Side-chain changes in a minibinder against a DUF86 protein

The target is a DUF86 domain-containing protein from a Chloroflexota bacterium: MMPKDDTVYLREILDCLALIEEYVAGVSYETFLRERMRRDAVIKQIENVGEAARKLSKDFRKQHFEVPWVQIIAMRHVATHEYSSLDWKVVWDTATLDIAPLKEAIQKILAQG

The starting design is a 72-residue minibinder: MMEDHAKFVRVLREYLTEAEIGRLHEKMIEFVEAEAAGEPPPPFTEDEIEALEAGPEFNPDIVGRILEALRR

Here is the predicted structure of the unmutated complex.
Amino acid sequence: MMPKDDTVYLREILDCLALIEEYVAGVSYETFLRERMRRDAVIKQIENVGEAARKLSKDFRKQHFEVPWVQIIAMRHVATHEYSSLDWKVVWDTATLDIAPLKEAIQKILAQG
Amino acid sequence: MMEDHAKFVRVLREYLTEAEIGRLHEKMIEFVEAEAAGEPPPPFTEDEIEALEAGPEFNPDIVGRILEALRR
């Protein structure tokens, strides 16, 4: 049984991941590069995912080390610190390749609890 | 990121118990957070060093390199 706070954070992560998927659905990389408001929205949700993952209990993250919590939490810093020199291809690859498998992993954990 | 991480964990399981992997994972988070804050990496505790060194299959050169980097 998971602590109530961890469940809240996991659902926050899922909500943010779903928003990222929505923001890039049917969008080309060229459109992504042209639309600053879309890029800002994706970056904000990437930050939110990392912050929610940081707030998970240490015991929970240790128990579920099959999820790359280090990389997820680190996403906060790439999006924030490097904005003016950001490699938008990395942001795009995160949003289009990494988000769906991560969402599936989190959903699986919640289904087991 | 999930596939690369799964391969990394599979290698670690050859040398570390599940509990040790979990502790290592948390320590890596501490390193990432310290680096982002512009702070020196937190030292490994004596218990953490002993856990890393106790694995008979663990490469001692990797542990030594980590300890050297922490001392600068």

The site centers on the target's F65–P68 loop and the helix after it, which carries W69, V70, I73 and A74. Target K58, R61, K62 and R76 add positive charge nearby. The binder lays helix 2 across this surface, while its N-terminus and helix 1 reach the loop. All structures and binding outcomes here are computed predictions, not measured results. Each mutant is compared with the template, meaning the best design so far, and substitutions are always in the binder.

1. R13I/H25K is far inferior to the starting template by the score. Binder R13 lies against target F65, while H25 contacts F65, P68, W69 and V70 and hydrogen bonds to the target backbone. The mutant has no reliable docking position. A flexible lysine probably replaces that compact ring poorly, though R13I may share the blame.

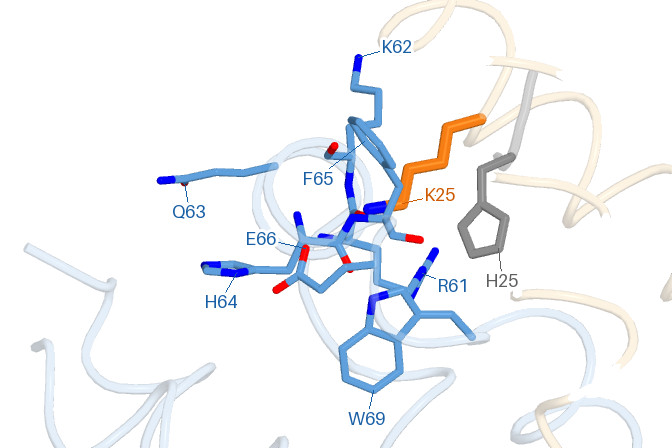
H25K overlaid on the template's pose near target R61–E66 and W69, with the old side chain gray, the new one orange and target residues blue. These views use one predicted model apiece and draw its polar contacts as dashes; the description keeps to bonds found in a majority of the models.

2. V9I leaves the score about level. Valine and isoleucine in helix 1 both rest on target F65, so the extra carbon finds no new partner. The template stays.

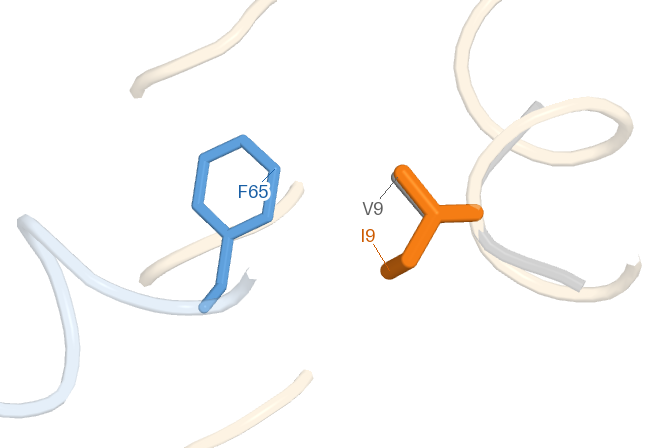
V9I beside target F65.

3. With E26G, the design is far inferior, and the model cannot place it with confidence. Binder E26 sits among target K58, R61 and K62 and forms a salt bridge with R61. Glycine removes that charge complement and may also loosen helix 2.

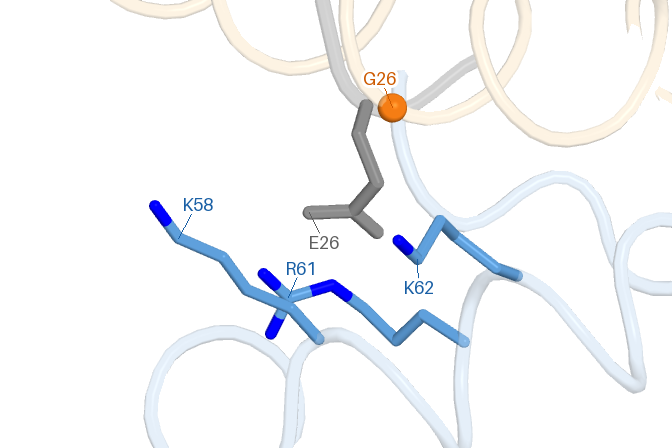
E26G overlaid on the template's pose, with target K58, R61 and K62.

4. E18N/E26A also scores as far inferior, with no dependable pose. Binder E18 had touched target F65. Alanine suits a helix, so this hints that position 26 needs more than helical character, although E18N clouds the comparison.

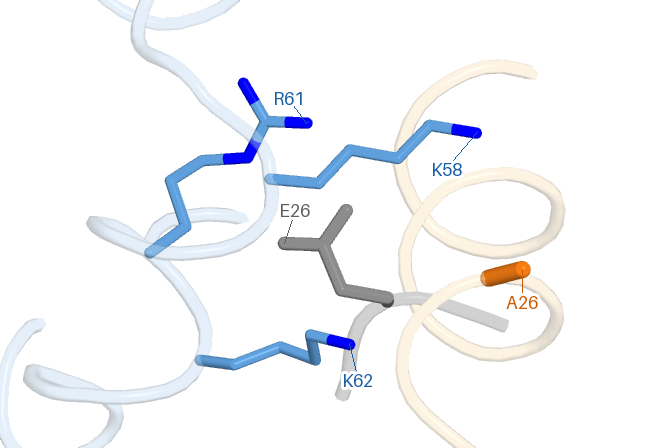
E26A overlaid on the template's pose, with target K58, R61 and K62.

5. I21R gives a far inferior score, and its docking is uncertain. Binder I21 makes a hydrophobic contact with target F65. Arginine likely disrupts that fit while bringing positive charge toward an already basic surface.

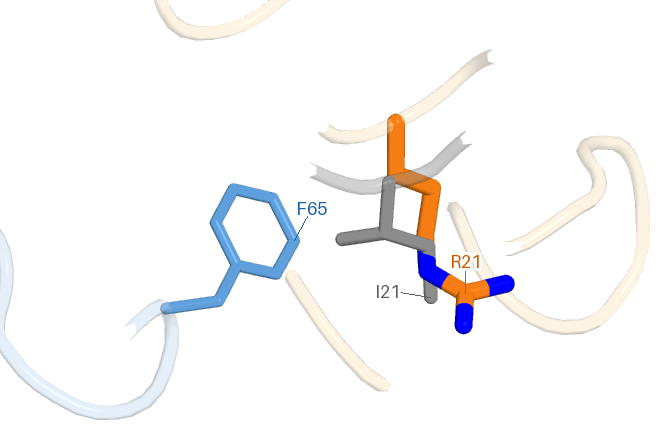
I21R beside target F65.

6. The E26Q/I29T mutant is far inferior and finds no convincing pose. Glutamine keeps the shape of E26 without its charge. Threonine puts a hydroxyl where binder I29 meets target R61, W69, V70 and I73, a largely nonpolar patch. Either change could be responsible.

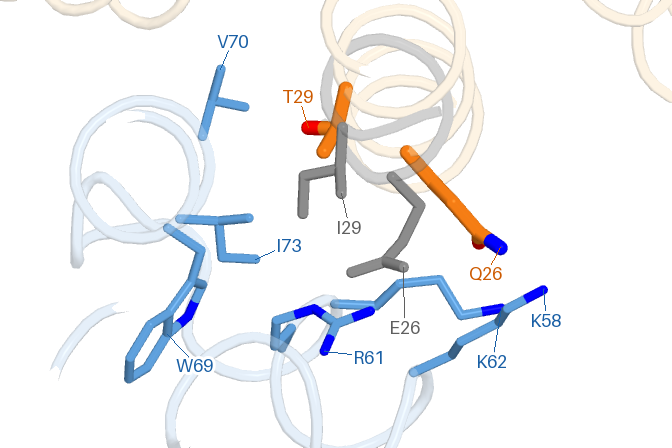
I29T and E26Q overlaid on the template's pose, with target K58, R61, K62, W69, V70 and I73.

7. R13V/E26G/E33Q is far inferior by the score, again without a trustworthy placement. It alters the R13 contact with target F65 and neutralizes binder E33, which had a salt bridge to target R76 and a hydrogen bond to H77. Since E26G is so damaging alone, this says little about the other two.

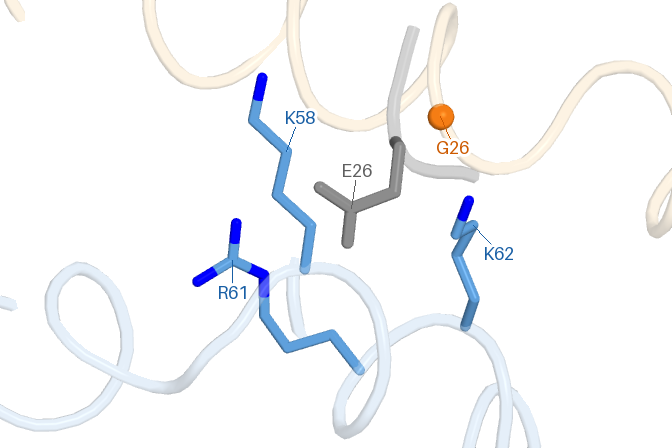
E26G from the triple mutant overlaid on the template's pose, with target K58, R61 and K62.

8. H5N/Y15H/G22A is far superior by the score and becomes the template. Binder H5 hydrogen bonded to the backbone of target F65; N5 bonds to the backbones of both F65 and E66 and still touches P68. A22 settles against target K62, which glycine only grazed, and may steady helix 2. Position 15 has no lasting target contact either way. Elsewhere, binder I62 picks up target V70, V9 and E18 draw back from F65, and H25 loses its bond to V67. The amide and the alanine are both plausible contributors, but neither is tested alone.

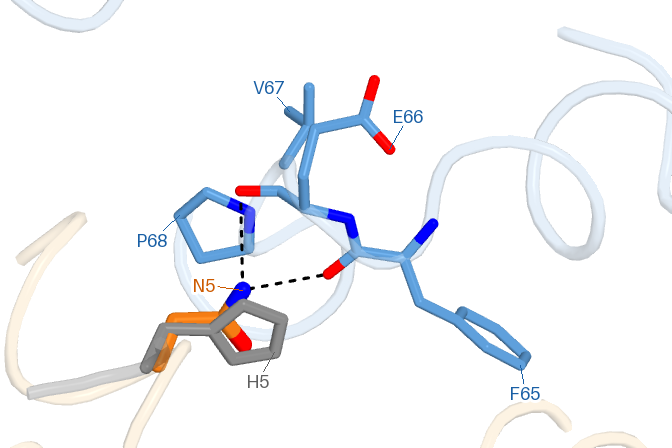
H5N beside target F65, E66, V67 and P68.

9. M1S/E26D/E33D comes out about even and is not kept. Binder S1 gives up the methionine's hold on target P68 and D98. D26 still touches target K58 but loses the R61 salt bridge, while D33 trades the H77 hydrogen bond for a bridge to R54 and keeps R76. Gains may offset losses, but negative charge at 26 seems to matter more than one particular bridge.

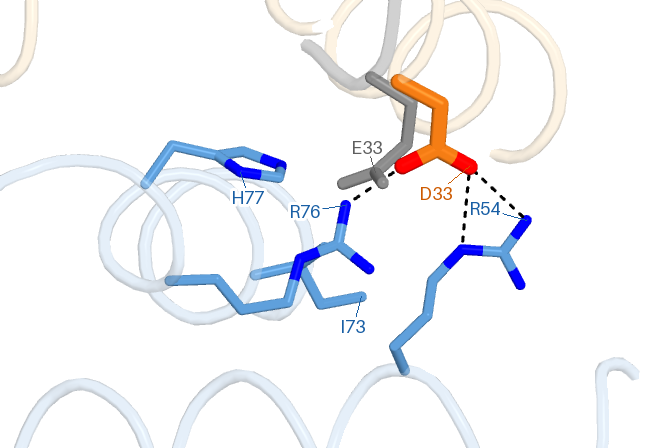
E33D with target R54, I73, R76 and H77.

10. V9I/R23E is superior by the score, and both substitutions carry forward. Binder I9 restores the contact with target F65 that had faded. R23 had no steady partner, whereas E23 forms a salt bridge with target K62. Binder M2, A22 and H25 also gain contacts with target A105, F65 and P68, respectively. The charge reversal is the likelier cause, since V9I alone made little difference, though that was on an earlier template.

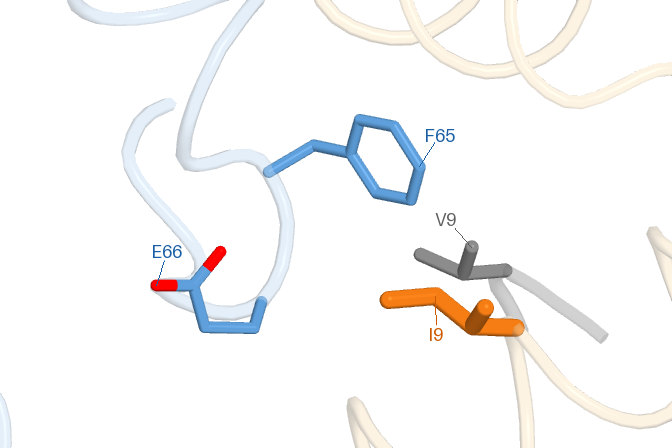
V9I beside target F65 and E66.

11. A34R makes no real difference to the score and is dropped. Neither side chain at this helix 2 position engages the target. Binder M1 and N59 lose touch with target Q71, at no apparent cost.

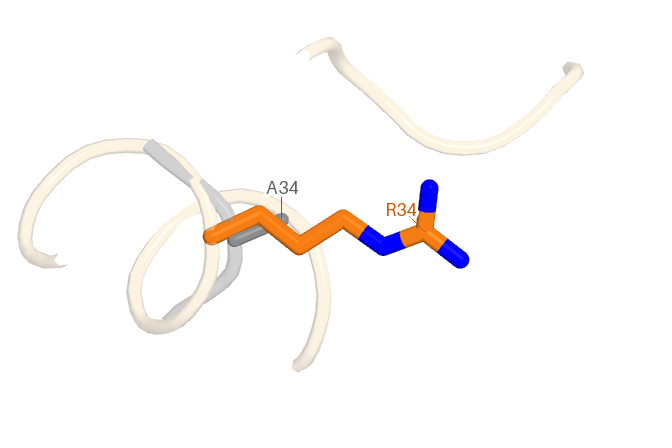
A34R, with no target residue close enough to draw.

12. By the score, I21V/I29V/N59I is inferior. Binder V21 still meets target F65 with a smaller side chain, V29 keeps V70 and I73 but no longer reaches R61 or W69, and I59 loses the asparagine's contact with Q71. Thinner packing is a reasonable explanation, but this mutant cannot show which change matters.

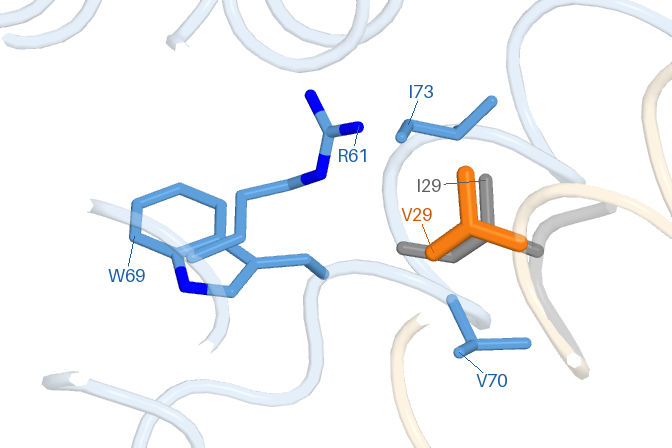
I29V with target R61, W69, V70 and I73.

13. L70A ties roughly with the template, which is retained. This helix 4 position has no stable contact with the target before or after.

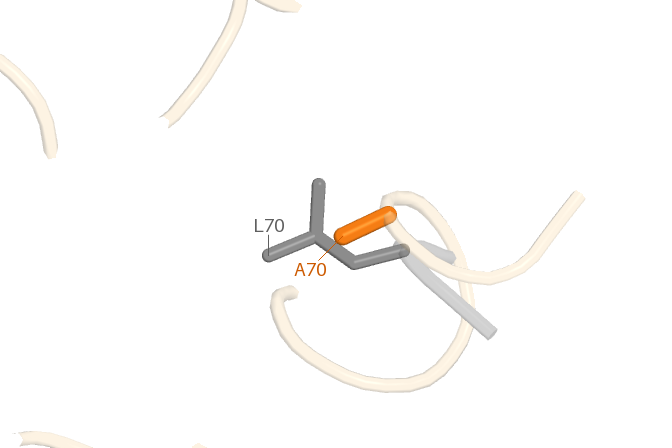
L70A, with no target residue close enough to draw.

14. I21L/V32L/E33I proves far inferior. Binder L21 and L32 keep their partners, target F65 and A74, but I33 only leans on R54, forfeiting the bonds to R76 and H77. Binder M2 also slips off target L102 and A105, and H25 off P68. Removing an acid from basic surroundings is a likely cost, and the leucines may fit less well too.

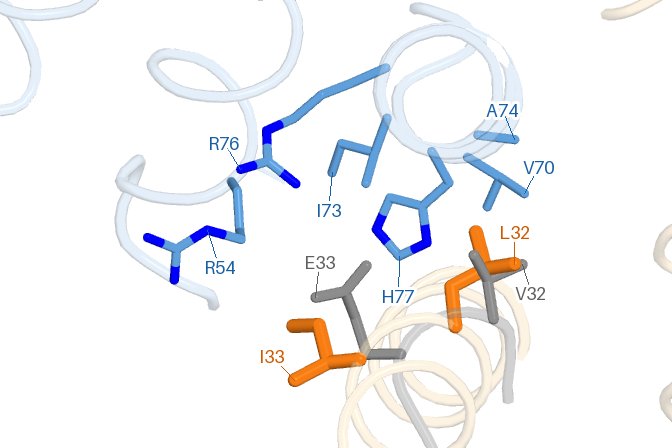
E33I and V32L with target R54, V70, I73, A74, R76 and H77.

15. E20G scores as far inferior. Position 20 has no steady target contact, yet binder H25, N59 and I62 lose their contacts with target P68, Q71 and V70. The effect looks indirect: glycine may weaken helix 2, and the binder also loses a negative charge.

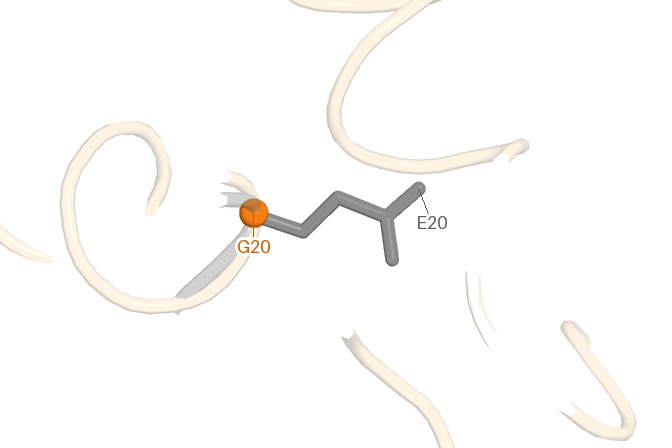
E20G, with no target residue close enough to draw.

16. For M2R/H25W/N59H, the score is far inferior. Binder M2 had nestled among target P68, P101, L102 and A105, a nonpolar patch that arginine only brushes. W25 contacts and hydrogen bonds to target F65 but loses P68, W69 and V70, suggesting that it is too bulky for histidine's place. H59 loses target Q71. The individual costs cannot be separated.

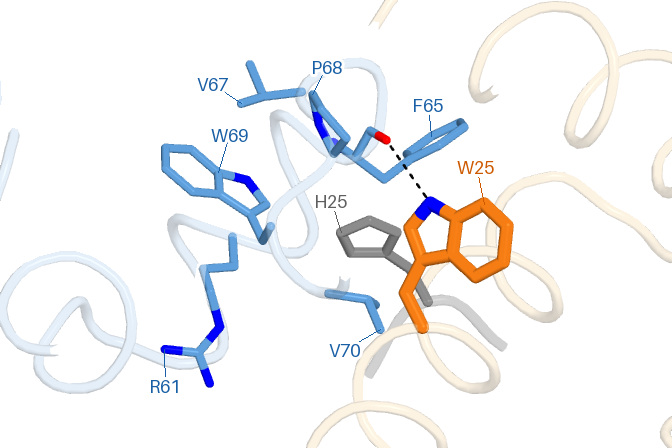
H25W with target R61, F65, V67, P68, W69 and V70.

17. I29V/L70A is about equal to the template and is not adopted. Binder V29 again keeps only target V70 and I73, E33 gains R54, and A70 stays out of the interface. Valine thus appears tolerable at 29, which points toward I21V or N59I as the trouble in mutant 12.

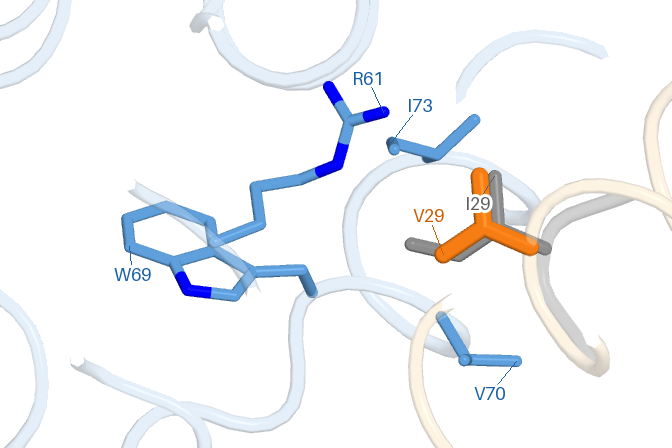
I29V from the double mutant, with target R61, W69, V70 and I73.

18. R10E barely moves the score, so the template stands. Neither residue at this helix 1 position engages the target, and the only contact lost is binder M1 with target Q71. Added negative charge apparently does little without a partner.

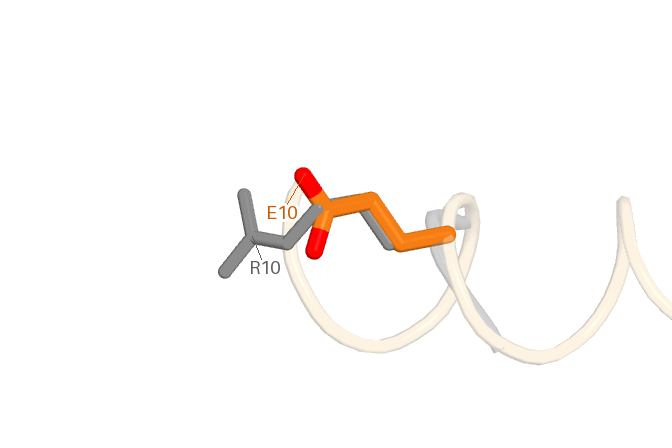
R10E, with no target residue close enough to draw.

19. P56H is superior by the score and becomes the template. Neither side chain holds a target contact, and binder N59 loses target Q71, so the contacts do not explain the gain. Replacing proline might relax helix 3, but that is a guess.

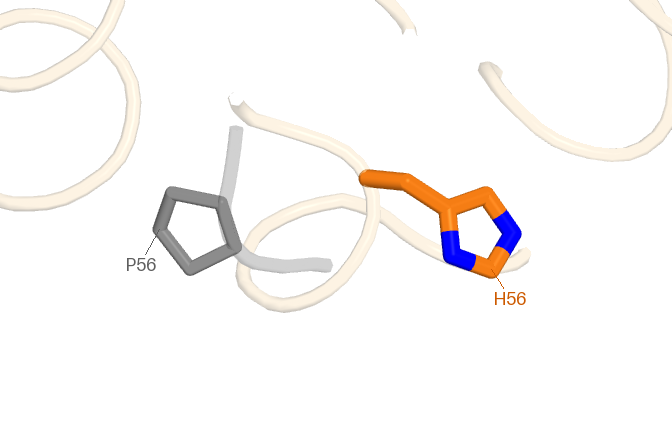
P56H with the old binder overlaid on the new pose, and no target residue close enough to draw.

The best design overall carries H5N/V9I/Y15H/G22A/R23E/P56H. It is far superior to the start by the score, and its interface is predicted with confidence: MMEDNAKFIRVLREHLTEAEIAELHEKMIEFVEAEAAGEPPPPFTEDEIEALEAGHEFNPDIVGRILEALRR

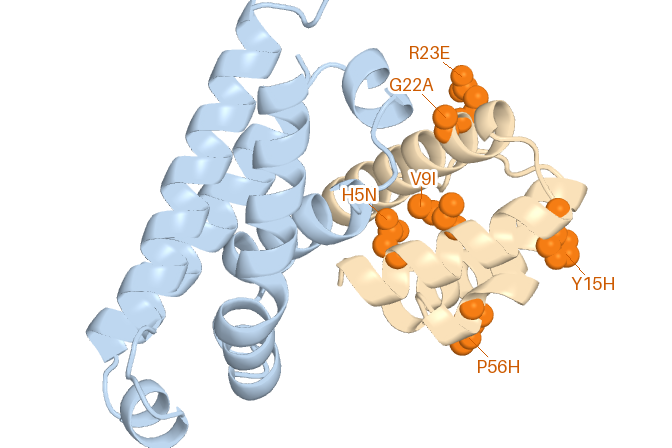
The final complex, with the target pale blue, the binder pale orange and the side chains that differ from the start as orange spheres.

The predictions favor a binder that surrounds target F65 with nonpolar side chains, here I9, I21 and A22, and hydrogen bonds to the backbone nearby through N5 and H25. Binder M28, I29, V32 and I62 cover the surface around target V70, with valine tolerated at 29. Binder M2 occupies the patch formed by target P68, P101, L102 and A105.

The basic flank favors acids at binder 23, facing target K62, and at 26, facing K58, R61 and K62. An acid also looks preferable at 33, although in the final model it only rests against target R54, without its earlier bonds to R76 and H77.

For predicted binding, avoid arginine at 21, an uncharged residue at 26, and glycine in helix 2, even at position 20, away from the target. Lysine or tryptophan at 25, arginine at 2 and threonine at 29 are also suspect, though each appears only alongside other changes.